The target is ribonuclease K6 from Octodon degus.

Target sequence: MSKQFANKHIMTESKSCNTTRVPINQAMRKCKESNTFLHVSLKDVYKVCDSKPISCKNGAQLCHKSENLVGMTACNIKIKDETLEKCTYNEMKVNDYYTVACILPGSSTKLTPSHLD

Starting nanobody, numbered sequentially like the target: QVQLQESGGGLVQPGGSLRLSCAASGDTSGIQLYGWYRQAPGHQRELVAVKYVNGKIYYTESVKGRFTISRDNARKMVYLQMNSLKPEDTAVYYCNAHKLVSDGSGLRYEPYWGQGTQVTVSS

All structures and binding effects here are predictions from computer-built interfaces, not measurements.

What do Val53Thr in the binder's CDR2 and Gly106Glu in its CDR3 do together? The starting design has no reliable pose, so neither old residue has known contacts. The candidate comes out ahead in the prediction and becomes the running best. Glu106 forms a salt bridge with target Lys8, while Thr53 only grazes target Leu104. The charge pair plausibly anchors the binder, though neither change is tested alone.

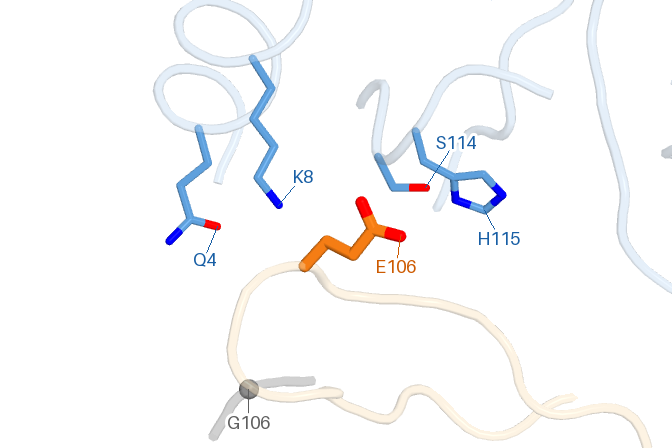
Gly106Glu near target Gln4, Lys8, Ser114 and His115, with the old binder overlaid on the new pose, the old residue gray, the new orange and the target's blue. Only one of the repeated predictions is pictured each time, with dashes for its possible hydrogen bonds; only those that persist from model to model count as bonds in the text.

How does Tyr52Ser fare in CDR2, where the tyrosine rests against target Leu104 and Leu111? The predicted loss is large, and the model cannot place the binder with confidence. Serine is probably too small to cover those leucines.

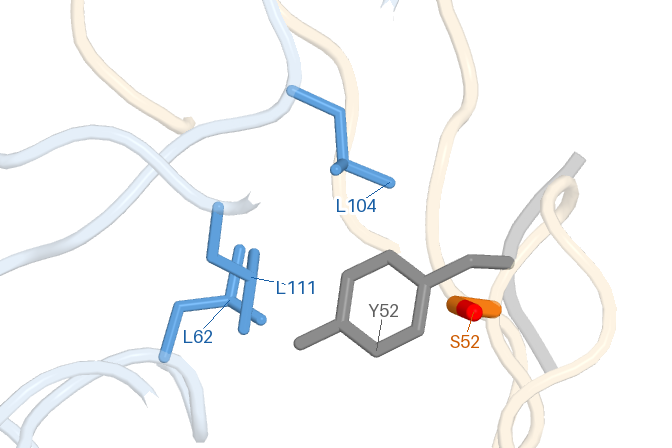
Tyr52Ser beside target Leu62, Leu104 and Leu111.

And what about Tyr52Glu, replacing the same leucine-facing ring? Predicted affinity is far lower, again without a dependable pose. Glutamate reaches farther than serine but brings a charge, so both results suggest this patch needs a broad, mostly nonpolar partner.

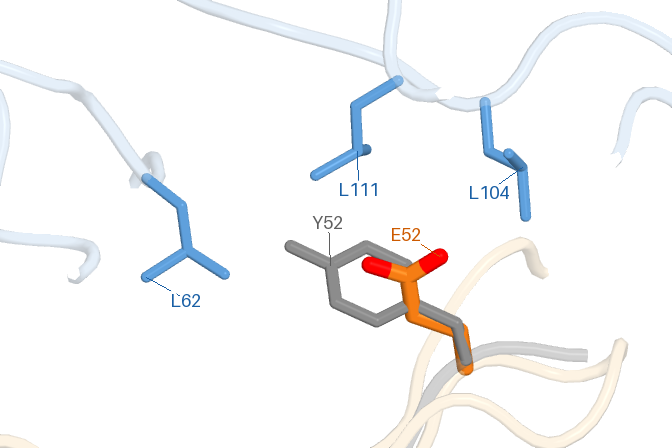
Tyr52Glu overlaid on the earlier pose, near target Leu62, Leu104 and Leu111.

What follows from Val50Asn, at a CDR2 position that leans on target Leu62? This candidate is expected to be a much weaker binder, and its placement is uncertain. Burying an amide against leucine likely costs hydrogen bonds to water without replacing them.

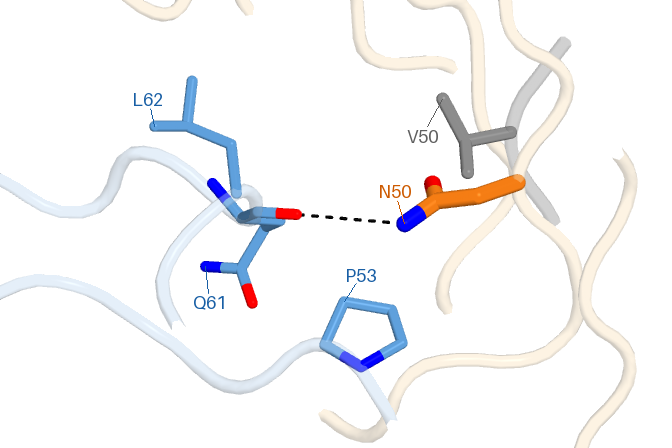
Val50Asn with target Pro53, Gln61 and Leu62.

What does Tyr109Trp do in CDR3? The tyrosine lies against target Ile103 and hydrogen-bonds to the backbone of target Leu104, while its own backbone bonds to target Gln61. The candidate comes out behind in the prediction, with no settled pose. The larger ring, which has no hydroxyl, may fit this spot poorly.

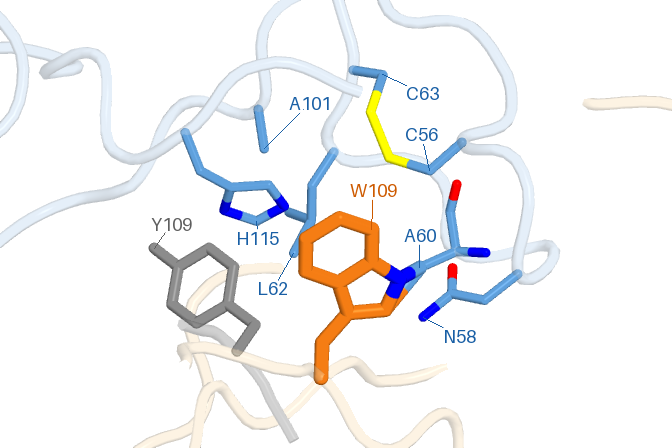
Tyr109Trp among target residues including Ala60, Leu62 and His115.

How about Gln32Arg in CDR1, where glutamine sits against target Leu104? This is a predicted gain, and the running best takes it on. Arg32 hydrogen-bonds to the backbone of target Leu104 and Pro105 and lies along Leu104, Gly106 and Ser107. Binder Thr53 and Asn54 also gain hydrogen bonds to the backbone of target Ser107. Arginine's reach and many donors suit exposed carbonyls, and probably help hold this target loop against CDR2.

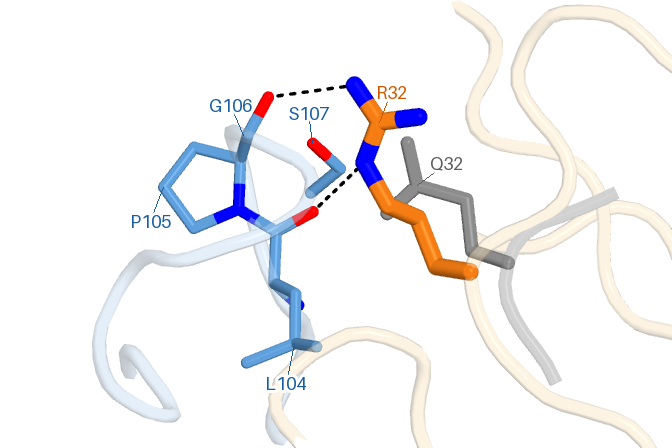
Gln32Arg at the target loop of Leu104, Pro105, Gly106 and Ser107.

What happens with Leu107Tyr, at a CDR3 residue touching target Met1 and Ile103? Predicted affinity is lower. Tyr107 keeps Ile103 and bonds through its backbone to target Ser114, and binder Glu106 now meets target His115. But binder Arg32 loses its hold on target Pro105, Gly106 and Ser107. The ring may shift the binder, sacrificing more than it adds.

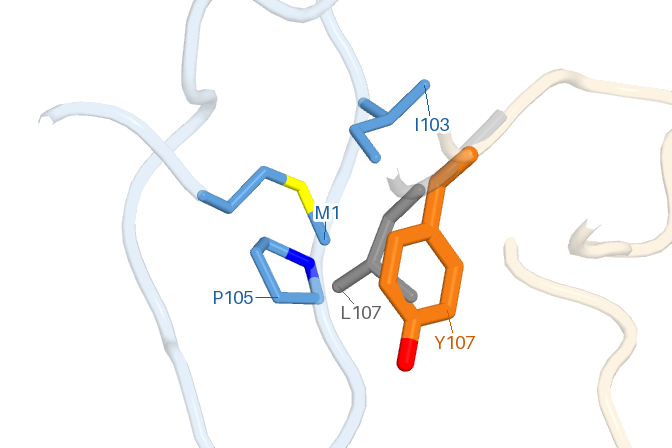
Leu107Tyr near target Met1, Ile103 and Pro105.

Where does pairing Asn54Ser in CDR2 with Ser105Gly in CDR3 lead? Asn54 nestles against target Leu104 and Ser108 and hydrogen-bonds to the backbone of Ser107 and Thr109, while Ser105 just brushes target Gln4. The pair falls far behind in the prediction. Ser54 only rests on Thr109, and Gly105 still skims Gln4. Binder Arg32 gains a bond to the backbone of target Gly106 but loses the one to Pro105 and much of its packing. A loosened grip on the loop is the likely cause, though the changes cannot be separated.

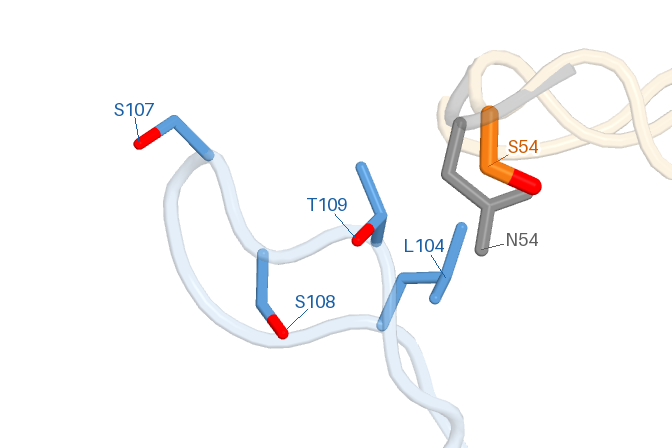
Asn54Ser with target Leu104, Ser107, Ser108 and Thr109.

What does Tyr109Glu make of the tyrosine's place against target Gln61, Ile103 and Leu104? The candidate is expected to be a stronger binder and becomes the running best. Glu109 keeps the Gln61 bond and Ile103 packing but drops the Leu104 bond, and binder Leu100 loses its packing on Ile103. These contacts do not explain the gain. A slimmer, more polar side chain may simply sit more comfortably here.

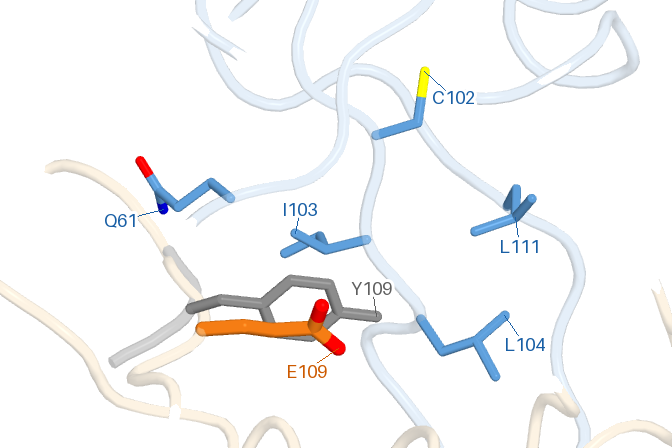
Tyr109Glu near target Gln61, Ile103, Leu104 and Leu111.

How do Tyr58Trp in CDR2 and Ser102Thr in CDR3 fare together? Tyr58 lies on target Pro53, while Ser102 has no lasting contact. Predicted affinity is higher, and both changes join the running best. Trp58 covers target Lys52 as well as Pro53, and Thr102 stays uninvolved. A wider ring suits proline and the hydrocarbon stem of lysine, which is a plausible explanation, although the tryptophan is not tested alone.

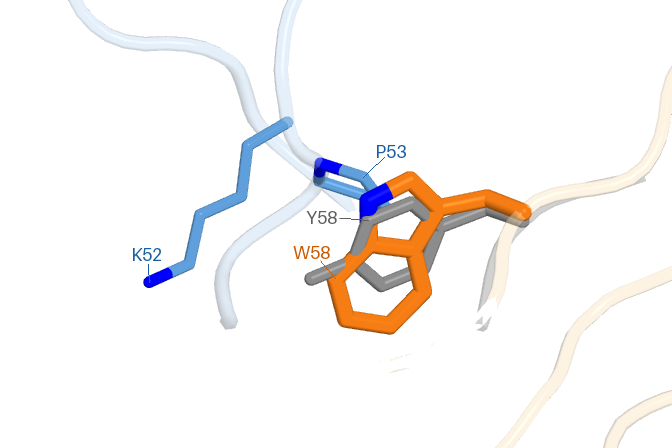
Tyr58Trp beside target Lys52 and Pro53.

What comes of Arg108Tyr, where the CDR3 arginine only grazes target Gln61, Ile103 and His115? The prediction is essentially unchanged, and the running best keeps arginine. Tyr108 settles against His115, but this apparently peripheral contact brings no net benefit.

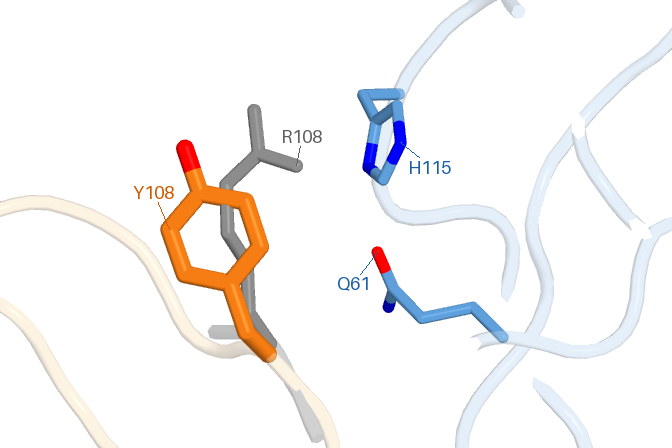
Arg108Tyr with target Gln61 and His115.

And Glu109Phe, given that the binder's glutamate now simply rests on target Ile103? The result is a large predicted loss, with no trustworthy pose. Since glutamate beats tyrosine, and both tryptophan and phenylalanine fare badly, this position seems to prefer a polar tip to hydrophobic bulk.

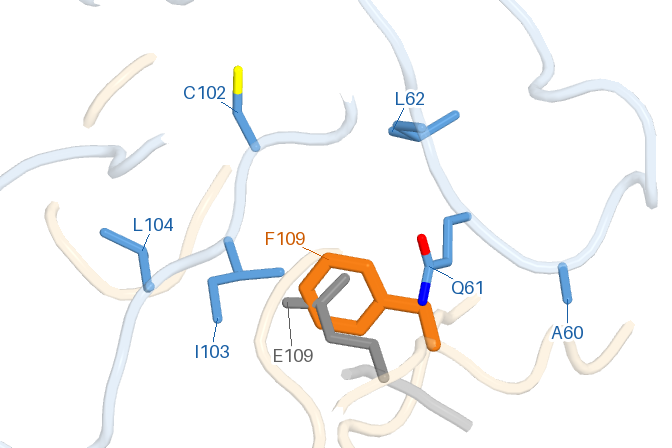
Glu109Phe near target Gln61, Leu62, Ile103 and Leu104.

What do His98Tyr and Leu100Pro do to CDR3? His98 hydrogen-bonds to the backbone of target Ala60 and lies against Gln61, while Leu100 lightly touches target Ile103, Leu104 and Pro105. A much weaker binder is expected, and the model finds no clear placement. Tyrosine may be too long to reproduce histidine's bond, or proline may distort the binder's loop.

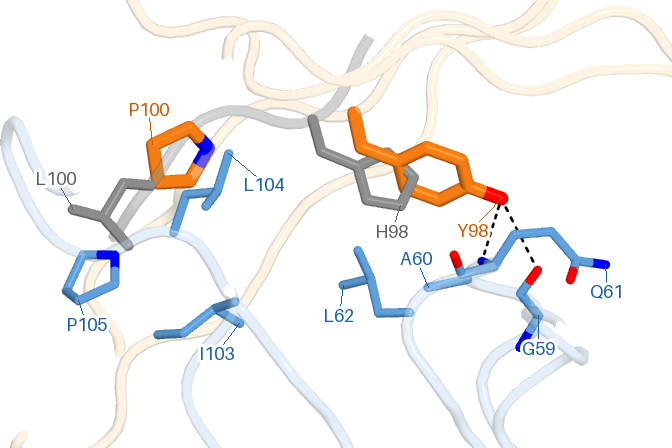
His98Tyr and Leu100Pro near target Ala60, Gln61, Ile103, Leu104 and Pro105.

What about Lys56Arg in CDR2 with Leu107Asp in CDR3? Lys56 forms a salt bridge with target Asp50, and Leu107 now sits against target Ile103 and Pro105. The candidate comes out about level in the prediction, so neither change is kept. Arg56 preserves the bridge, bonds to the backbone of target Cys49 and Asp50, and packs against Asp50 and Leu111. Asp107 touches target Met1 and Ile103. Both changes may be neutral, or a gain from one may offset a cost from the other.

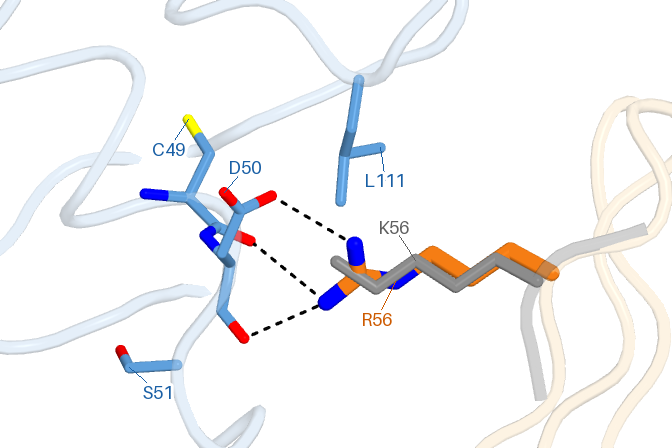
Lys56Arg with target Cys49, Asp50, Ser51 and Leu111.

How does the binder respond to Asn54Leu with Glu109Ile? Asn54 touches target Leu104 and Ser108 and bonds to the backbone of Ser107 and Thr109, while Glu109 contacts target Ile103. Predicted affinity drops sharply, and the pose becomes uncertain. Either change could be responsible, since leucine has no side-chain hydrogen bonds to offer and isoleucine lacks the polar tip that position 109 seems to favor.

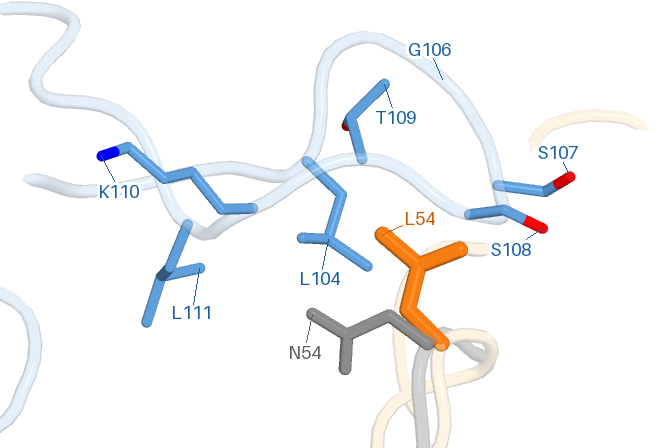
Asn54Leu overlaid on the earlier pose, near target Leu104, Ser107, Ser108 and Thr109.

What is the effect of Arg32Leu in CDR1 with Leu100Ser in CDR3? Arg32 grips the target loop from Leu104 to Ser107, while Leu100 only skims target Ile103 to Pro105. The candidate lands well behind in the prediction and has no convincing pose. Losing arginine's hydrogen bonds is a likely reason, but Leu100 may matter too, as both candidates that replace it do poorly.

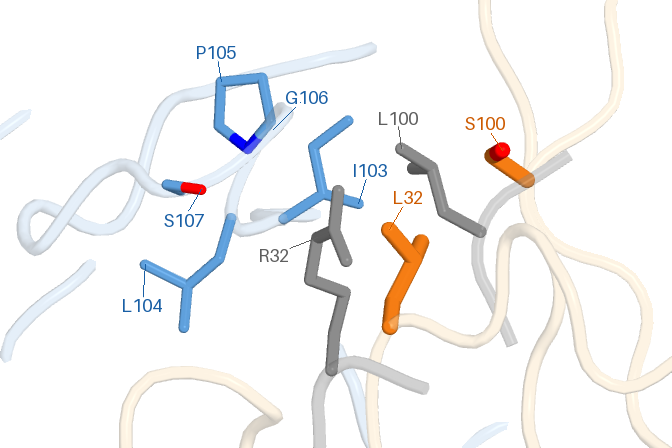
Arg32Leu and Leu100Ser along target Ile103 to Ser107.

The best design overall carries Gln32Arg, Val53Thr, Tyr58Trp, Ser102Thr, Gly106Glu and Tyr109Glu. It is predicted to bind far better than the start, with moderate confidence in its interface.

Final sequence: QVQLQESGGGLVQPGGSLRLSCAASGDTSGIRLYGWYRQAPGHQRELVAVKYTNGKIWYTESVKGRFTISRDNARKMVYLQMNSLKPEDTAVYYCNAHKLVTDGSELREEPYWGQGTQVTVSS

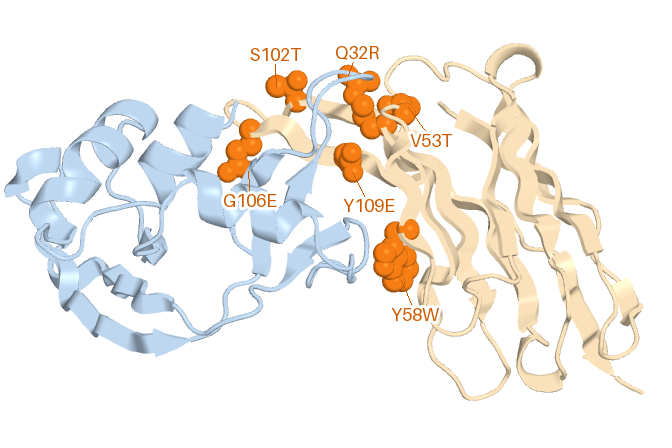
The final complex, with the target pale blue, the binder pale orange and side chains that differ from the start as orange spheres.

The predictions favor a binder that holds the target loop from Leu104 to Thr109 through its backbone, using a long donor at binder position 32 and the polar Thr53 and Asn54. Beside that, they favor nonpolar cover: binder Tyr52 over target Leu104 and Leu111, valine at 50 toward target Leu62, and a broad ring at 58 over target Lys52 and Pro53, which framework Leu47 also touches.

The modelled interface also pairs charges, with an acid at binder 106 for target Lys8, helped by a hydrogen bond from binder Ser105, and a base at binder 56 for target Asp50. Binder His98 bonds to target Ala60, while binder Leu107 and Glu109 flank target Ile103.

The predictions argue against small or charged residues at binder 52, a polar amide at 50, tyrosine at 107 and hydrophobic bulk at 109. Less certainly, because those changes come in pairs, they also discourage replacing binder Arg32, Asn54, His98 or Leu100.